# Nanobody mutations at a helical face of GrpE

A cysteine, set in a helix between small hydrophobic side chains and acidic ones, is the most distinctive residue of this site on bacterial GrpE, the nucleotide exchange factor for DnaK. The site is mostly helical, with a strand and loops along one side. All structures and outcomes here come from a model that predicts structure, so real binding may differ.

The target sequence: MSTFDPQRRQQLLETLAQWVDDLAEAEPSPPGAATDEDTAQAPAPDLFTLLSQLTALTRETQLQGRATNRLHTELTGKMDTMNGQIESLGGQVGGLESVVRKVSDVRREARLEVISEILDVRDRFVRGLEEAQRRLAAIPRWSVRFAQRPVLEALVQGNALACERLDDVLRRFEVREIACLGKPFNPTLMQASEVAQTTEAAPGTVLAVFRAGYTTGDRVLRFADVKVATS

The starting nanobody (VHH): QVQLVESGGGLVQPGGSLRLSCAASGQFFNYLTMNWVRQPPGKGLEWVSGIGHSGGTKTYADSVEGRFTIIRDNDKKMVYLQMTSLKTEDTAVYYCARTLSFGDPSDYEGQGTQVTVSS

A model of the two together, with the target as the first chain:
């Protein structure tokens, strides 16, 4: 009673009642009487046949219900598996993005480290070039050391060429020396470590470069260290 | 072939001022010493002043120290000689030279610029 829809229960009772009435009006056949073949003309419904068909229908409904529940369980399970796979793929994509970002950071840091090493090497060659030029100038024409002058000249030329090659490398990395000498002082590119009072240059003119400054693109890698004229 | 062009010479009175310019082209300008040399009438070449590639080392002949100032602009590939308190002894043809060392008067590449100081 509590397991049936009350409206369906009432319909079933009315149907059974009608069916019972129909059965009571059916012509009863005597047992053992010869009749036509029992197959072609389907006998009038009796109570046992109807109950048998209702039982069969009930079993079929239960089987369809179990099949539907099994299908729902399988679909839900596949959806949960797919959602798990989507979440796993999302995690893998996030991990790959993190690795790509780390590789880009490592490449940038390595590039800057190489540039810093090149700048240090260039600074050493420039200092060596100046010292070699100074020593070459100090050799008297009558000295026995003057015969060594062609060797020193070759070393100066070799160092100058090396510095030009290093400048070419720096240009390939878009690194450029800040133009300072003879220019107006620019505090966004230069640091004045020394000033000199002179009337021979306009105030604010760079008189000397103590250490070269560099830019890459629009960024300052290193400020130039300069001497500036004052009034 | 000639890679140095001097300019800025002229006629000036004693005590006057002039600024000579040297435009350079070609390789190694930024890493070589630049010099001014002069040739007075009827005399040989005399070294006047030199400047290192960074501008930090400036040298002058004793006869011009305190009166002349050498300046270089590596970006424009220019060298300048600011001359003040000019004397009649300063009359000469002035040449700009790229040298491997300071104070080497052996070579010059330009036509020079005439400076005349008349009393």
């Amino acid at each position: 009673m509590s397991t049936f829809d009350p409206q369906r229960r009432q319909q079933l009772l009315e149907t059974l009642a009608q069916w019972v009435d129909d059965l009571a009006e059916a012509e009863p056949s005597p047992p053992g009487a010869a009749t036509d073949e029992d197959t072609a003309q389907a006998p009038a419904p009796d109570l046992f046949t109807l109950l048998s068909q209702l039982t069969a229908l009930t079993r079929e409904t239960q089987l369809q219900g179990r099949a539907t529940n099994r299908l729902h369980t399988e679909l839900t399970g596949k959806m949960d598996t797919m959602n798990g796979q989507i979440e796993s793929l999302g995690g893998q994509v996030g991990g790959l993005e993190s690795v790509v970002r780390k590789v880009s950071d490592v490449r940038r840091e390595a590039r800057l480290e190489v540039i810093s090493e090149i700048l240090d090497v260039r600074d050493r060659f420039v200092r060596g070039l100046e010292e070699a030029q100074r020593r070459l100038a100090a050799i008297p024409r009558w000295s026995v050391r003057f015969a060594q002058r062609p060797v020193l000249e070759a070393l100066v030329q070799g160092n100058a060429l090396a510095c030009e090659r290093l400048d070419d490398v720096l240009r390939r990395f878009e690194v450029r020396e800040i133009a300072c000498l003879g220019k107006p002082f620019n505090p966004t590119l230069m640091q004045a470590s020394e000033v000199a009072q002179t009337t021979e240059a306009a105030p604010g003119t760079v008189l000397a470069v103590f250490r070269a400054g560099y830019t890459t693109g629009d960024r300052v890698l290193r400020f130039a260290d300069v001497k500036v004229a004052t009034s | 072939q000639v890679q140095l062009v001097e300019s800025g010479g002229g006629l000036v009175q004693p005590g006057g001022s002039l600024r000579l310019s040297c435009a350079a082209s070609g390789q190694f300008f930024n890493y070589l010493t630049m010099n001014w040399v002069r040739q007075p009438p009827g005399k040989g070449l005399e070294w006047v002043s030199g400047i290192g590639h960074s501008g930090g080392t400036k040298t002058y002949a004793d006869s011009v120290e305190g009166r002349f100032t050498i300046i270089r602009d590596n970006d424009k590939k220019m060298v300048y000689l600011q001359m003040t308190s000019l004397k009649t002894e300063d009359t000469a043809v002035y040449y700009c030279a790229r040298t491997l060392s300071f104070g080497d008067p052996s070579d010059y590449e330009g036509q020079g610029t005439q400076v005349t100081v008349s009393s």

Numbering is sequential along each chain and follows no antibody scheme. At the start, binder F28 and Y31 in CDR1 lie against the helix bearing target A160, C163 and E164. CDR2 meets target E130 and V209, CDR3 reaches target L136, R149 and V156, and the framework touches nearby loops. Every mutation is in the binder, and each mutant is built from and compared with the incumbent, the best design so far.

## 1. F102L

What happens when F102L trades an aromatic ring in CDR3 for leucine? The predicted effect is positive, and the mutant becomes the incumbent.

The phenylalanine rests against target A137, which the leucine only grazes. Binder S54 also loses its hydrogen bond to target E130, and binder D75 its salt bridge to target K183. The ring appears unnecessary, but these losses do not explain the gain.

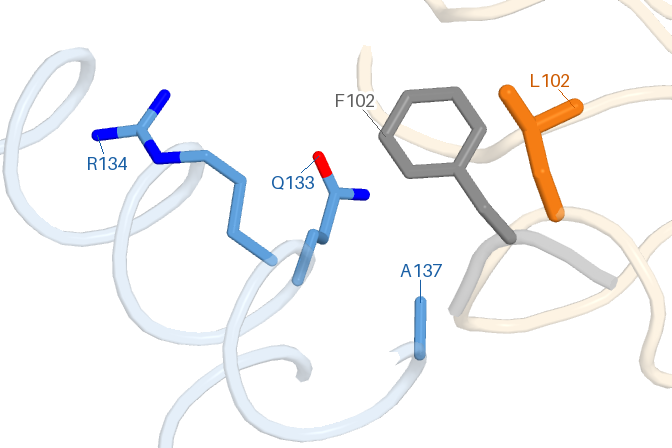
F102L beside target Q133, R134 and A137, with the old side chain gray, the new one orange and target residues blue. Throughout, dashed lines are the polar contacts of just the one model drawn; the text follows the consensus of the predictions, so the two can differ.

## 2. Q27R+D104S

How does the design fare with Q27R in CDR1 and D104S in CDR3? The pair has a negative predicted effect and is dropped.

Binder Q27 hardly reaches target E164, whereas the arginine forms a salt bridge with it, though close to the like charge of target R165. Serine at 104 gives up a salt bridge to target R149 while removing an acid from beside target E153. The pose shifts, and binder Y31 loses contacts with target R122 and L129. The new charge pair may not repay these losses, but this comparison cannot divide the blame.

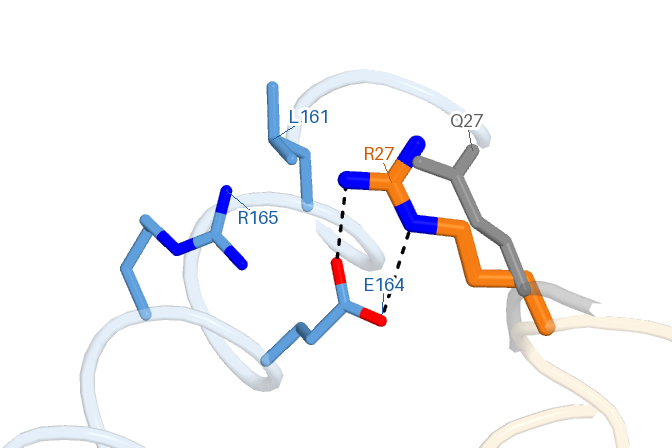
Q27R with target L161, E164 and R165.

## 3. D104S

What does D104S do alone? Its predicted effect is strongly negative, so the incumbent stays.

Binder D104 pairs with target R149, and without it the nanobody cannot be placed reliably. In this particular background, the salt bridge may help settle CDR3. Since the previous mutant suffers less, Q27R seems to cushion the loss.

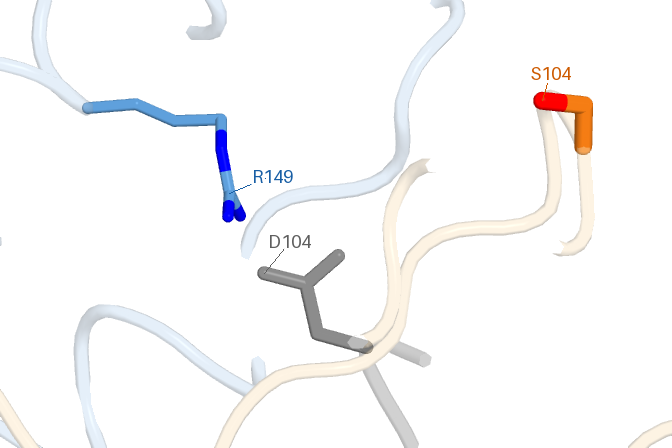
D104S near target R149, with the mutant laid onto the earlier design's pose.

## 4. S101R

What follows from S101R, which puts a long, charged side chain in CDR3? The mutant is set aside, with a large negative predicted effect.

The serine fits against target L136 and A137, while the arginine mutant yields no dependable arrangement to inspect. This nonpolar patch of helix plausibly has too little room for arginine.

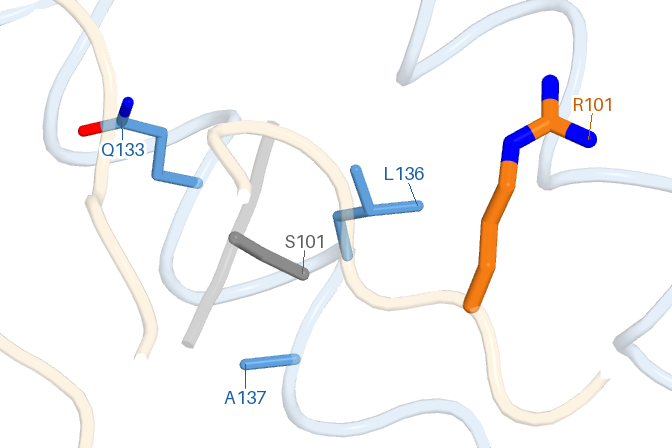
S101R overlaid on the earlier design's pose, with target Q133, L136 and A137.

## 5. L32M+S54P

How do L32M in CDR1 and S54P in CDR2 act together? The predicted effect is sharply negative, and neither is kept.

In the incumbent, binder L32 brushes target Q133 and V156, and binder S54 makes a backbone-to-backbone hydrogen bond with target V209 in the strand. The mutant's placement is uncertain. Proline lacks an amide hydrogen and restricts the backbone, so it could disrupt that pairing, although the methionine may also contribute.

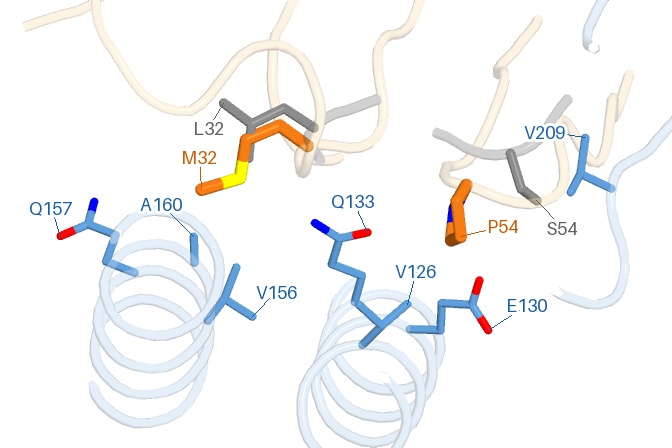
L32M+S54P among target residues including E130, Q133, V156 and V209.

## 6. L100V

Does shortening a CDR3 leucine with L100V make a difference? It has a strongly negative predicted effect, and leucine remains.

Binder L100 lies against target E153, V156 and Q157 and has a backbone hydrogen bond to target Q133. With valine, no trustworthy pose emerges. Valine is also hydrophobic, but it is shorter and branches nearer the backbone, so reach and shape probably matter here.

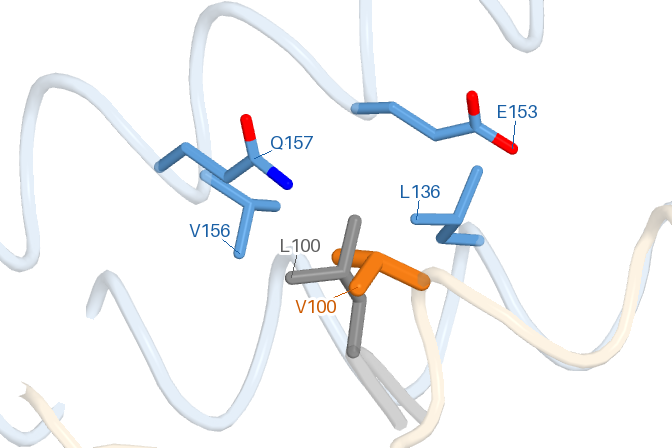
L100V with target L136, E153, V156 and Q157.

## 7. F28A+G55D

What comes of combining F28A in CDR1 with G55D in CDR2? The incumbent holds, because the predicted effect is negative.

Alanine keeps the contacts with target A160 and L161 and the backbone hydrogen bond to target E164, but no longer packs against that glutamate. The aspartate, like the glycine, only skims target L207 and A208. Farther away, binder L100 loses its bond to target Q133, and binder S101 its packing against target L136 and A137. Either a smaller side chain at 28 or an acid beside the nonpolar strand could be responsible.

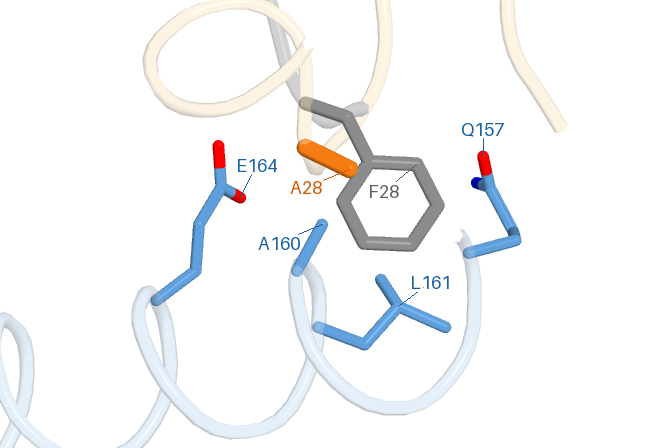
F28A with target Q157, A160, L161 and E164.

## 8. T33P

What if T33P places a proline at the end of CDR1? The predicted effect is positive, and T33P joins F102L in the incumbent.

Threonine and proline both make only glancing contact with target Q133, so the contacts offer no explanation. Proline may hold the loop in a suitable shape.

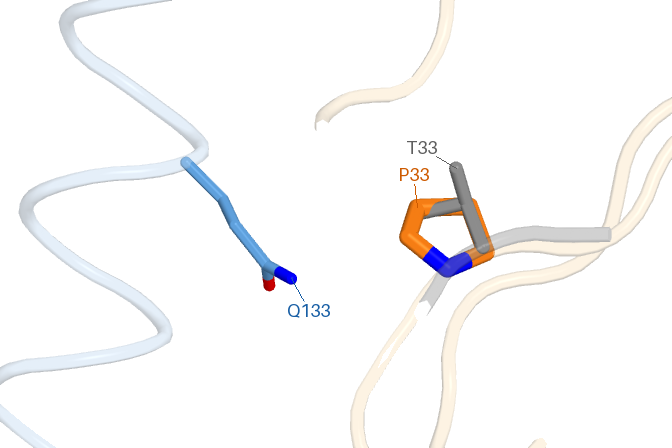
T33P next to target Q133.

## 9. S101I+L102W

How does CDR3 respond to two larger side chains, S101I+L102W? The predicted effect is heavily negative, and both are discarded.

Binder S101 nestles against target Q133, L136 and A137, while binder L102 just reaches A137. The mutant has no reliable placement. Crowding at 101 would fit both this result and S101R, but the tryptophan's share is unknown.

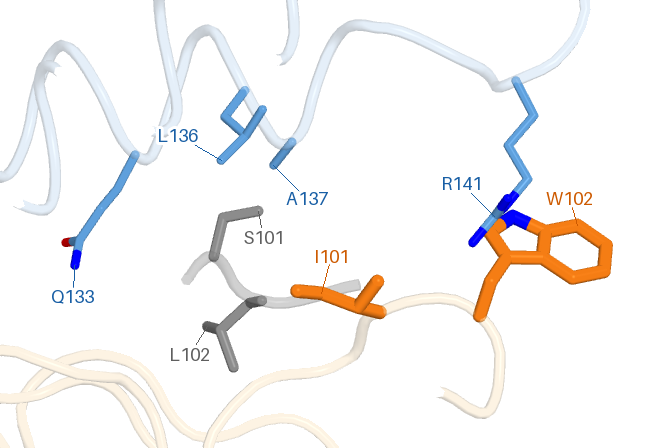
S101I+L102W laid onto the earlier design's pose, with target Q133, L136, A137 and R141.

## 10. G55L

What happens when G55L gives a CDR2 glycine a hydrophobic side chain? A large negative predicted effect leaves the incumbent in place.

The glycine lightly touches target L181, L207 and A208, whereas leucine packs against target F210. Binder H53 loses its hydrogen bond to target E130 and instead leans on target L129 and E130, while binder S54 gains a hydrogen bond to that glutamate. The added contacts apparently fail to compensate for rearranging CDR2.

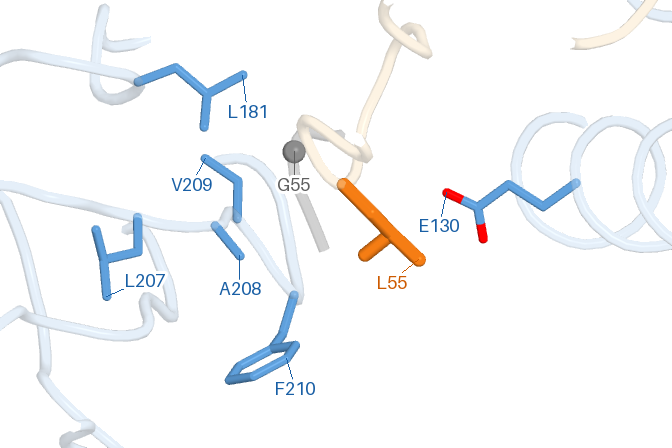
G55L with target E130, L181, L207, A208, V209 and F210.

## 11. G55V

And what of valine at the same position, G55V? Its predicted effect is negative, though less so than leucine's, and glycine stays.

Valine makes only faint contact with target E130 and the strand from L207 to V209. Binder H53 again loses its hydrogen bond to target E130, and binder K58 loses a salt bridge to target E200. Every mutant replacing G55 falls behind, suggesting that the loop needs glycine's small size or backbone freedom.

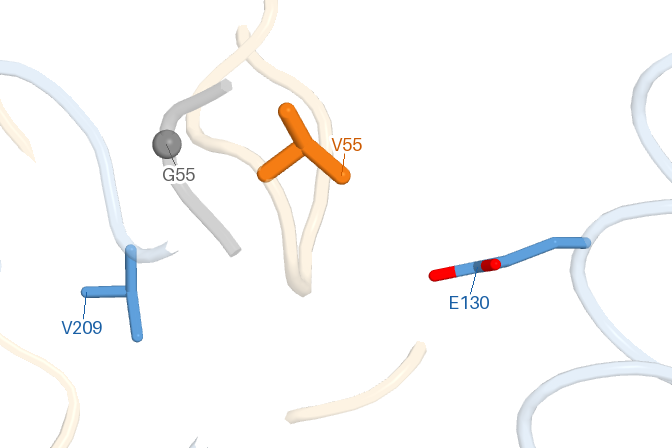
G55V near target E130 and V209, with the old binder laid onto the new pose.

## 12. F28V

What does F28V, a smaller branched side chain in CDR1, change? The predicted effect is about neutral, and the mutation is not carried forward.

Like phenylalanine, valine packs against target A160, L161 and E164 and keeps the backbone hydrogen bond to E164. Nearby, binder Q27 gains packing against that glutamate as binder Y31 loses it. This patch seems to accept a nonpolar side chain without requiring a ring.

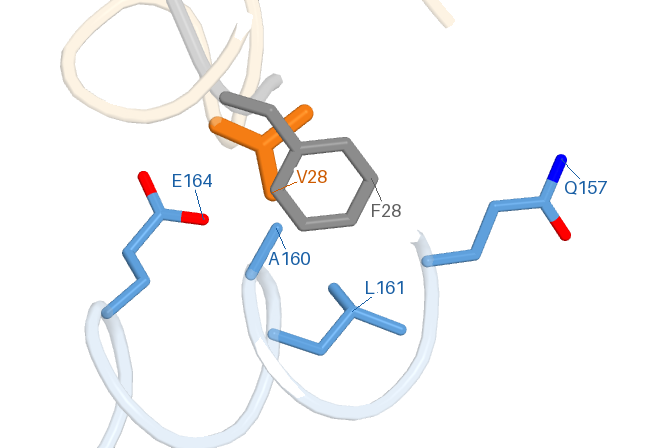
F28V beside target Q157, A160, L161 and E164.

## 13. Y31L

How does Y31L, replacing the CDR1 tyrosine with leucine, compare? There is little predicted effect either way, so the incumbent keeps its tyrosine.

Leucine gives up the hydrogen bonds to target R122 and D167, along with packing against them and target E164. It retains target L129, A160 and C163 and the backbone hydrogen bond to target Q133. Those shared contacts may therefore matter more than the tyrosine's polar tip.

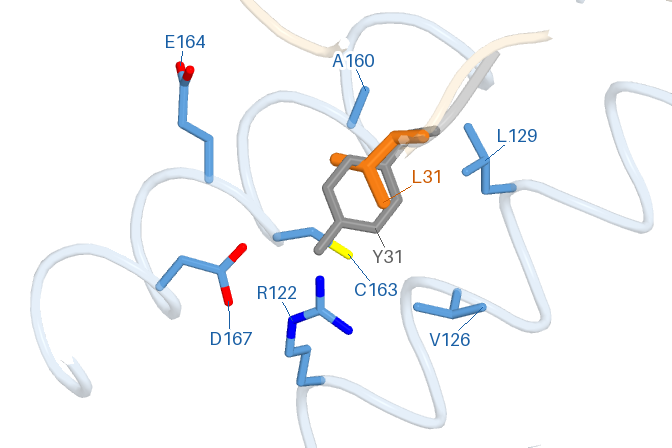
Y31L with target R122, V126, L129, A160, C163, E164 and D167.

## 14. F28L+D104S

What results from pairing F28L in CDR1 with D104S in CDR3? Together they have a positive predicted effect, and both enter the incumbent.

Leucine preserves the phenylalanine's contacts with target A160, L161 and E164. Serine loses the salt bridge and only brushes target L136 and R149. Binder L100 gains packing against target Q157, while binder S101 loses it against target A137. These contacts do not readily explain the gain. D104S alone fares very poorly in mutant 3, but both L28 and P33 now accompany it, so its effect seems to depend on context, and neither new mutation can claim the credit.

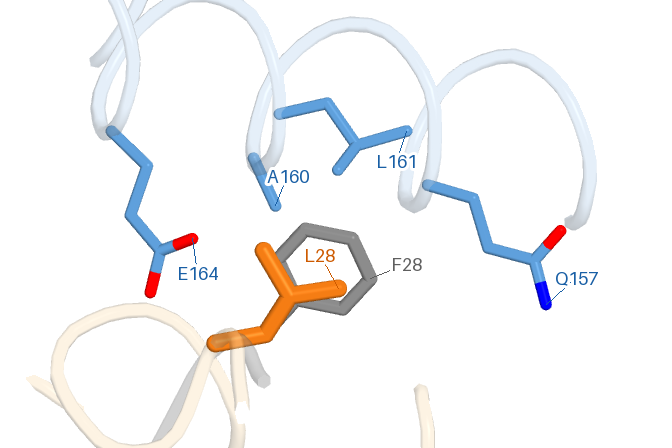
F28L with target Q157, A160, L161 and E164.

## The resulting design

Mutant 14 is the best overall. It carries F28L+T33P+F102L+D104S, has a confidently predicted interface, and shows a strongly positive predicted effect relative to the start.

Its sequence: QVQLVESGGGLVQPGGSLRLSCAASGQLFNYLPMNWVRQPPGKGLEWVSGIGHSGGTKTYADSVEGRFTIIRDNDKKMVYLQMTSLKTEDTAVYYCARTLSLGSPSDYEGQGTQVTVSS

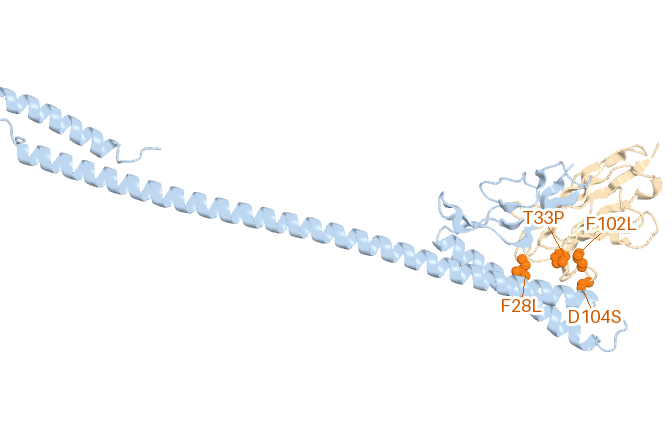
The whole final complex, with the target pale blue, the binder pale orange and side chains that differ from the start as orange spheres.

## What this target wants from a binder

The predictions favor nonpolar packing along the helices: leucine or another medium-to-large hydrophobic residue at binder 28 against target A160 and L161, tyrosine or leucine at binder 31 over target L129 and C163, and leucine at binder 100 against target V156. Around these, they prefer proline at binder 33, a small serine at 101 and leucine over phenylalanine at 102.

They also favor a CDR2 that keeps H53 bonded to target E130, the S54 backbone paired with target V209, and glycine at 55. In the best design, framework K58 and D73 add salt bridges to target E200 and K183, respectively.

The predictions argue against bulk at binder 55 or 101, valine at 100 and, less certainly, proline at 54. Giving up the salt bridge from binder 104 to target R149 is favored only in the design that also carries L28 and P33.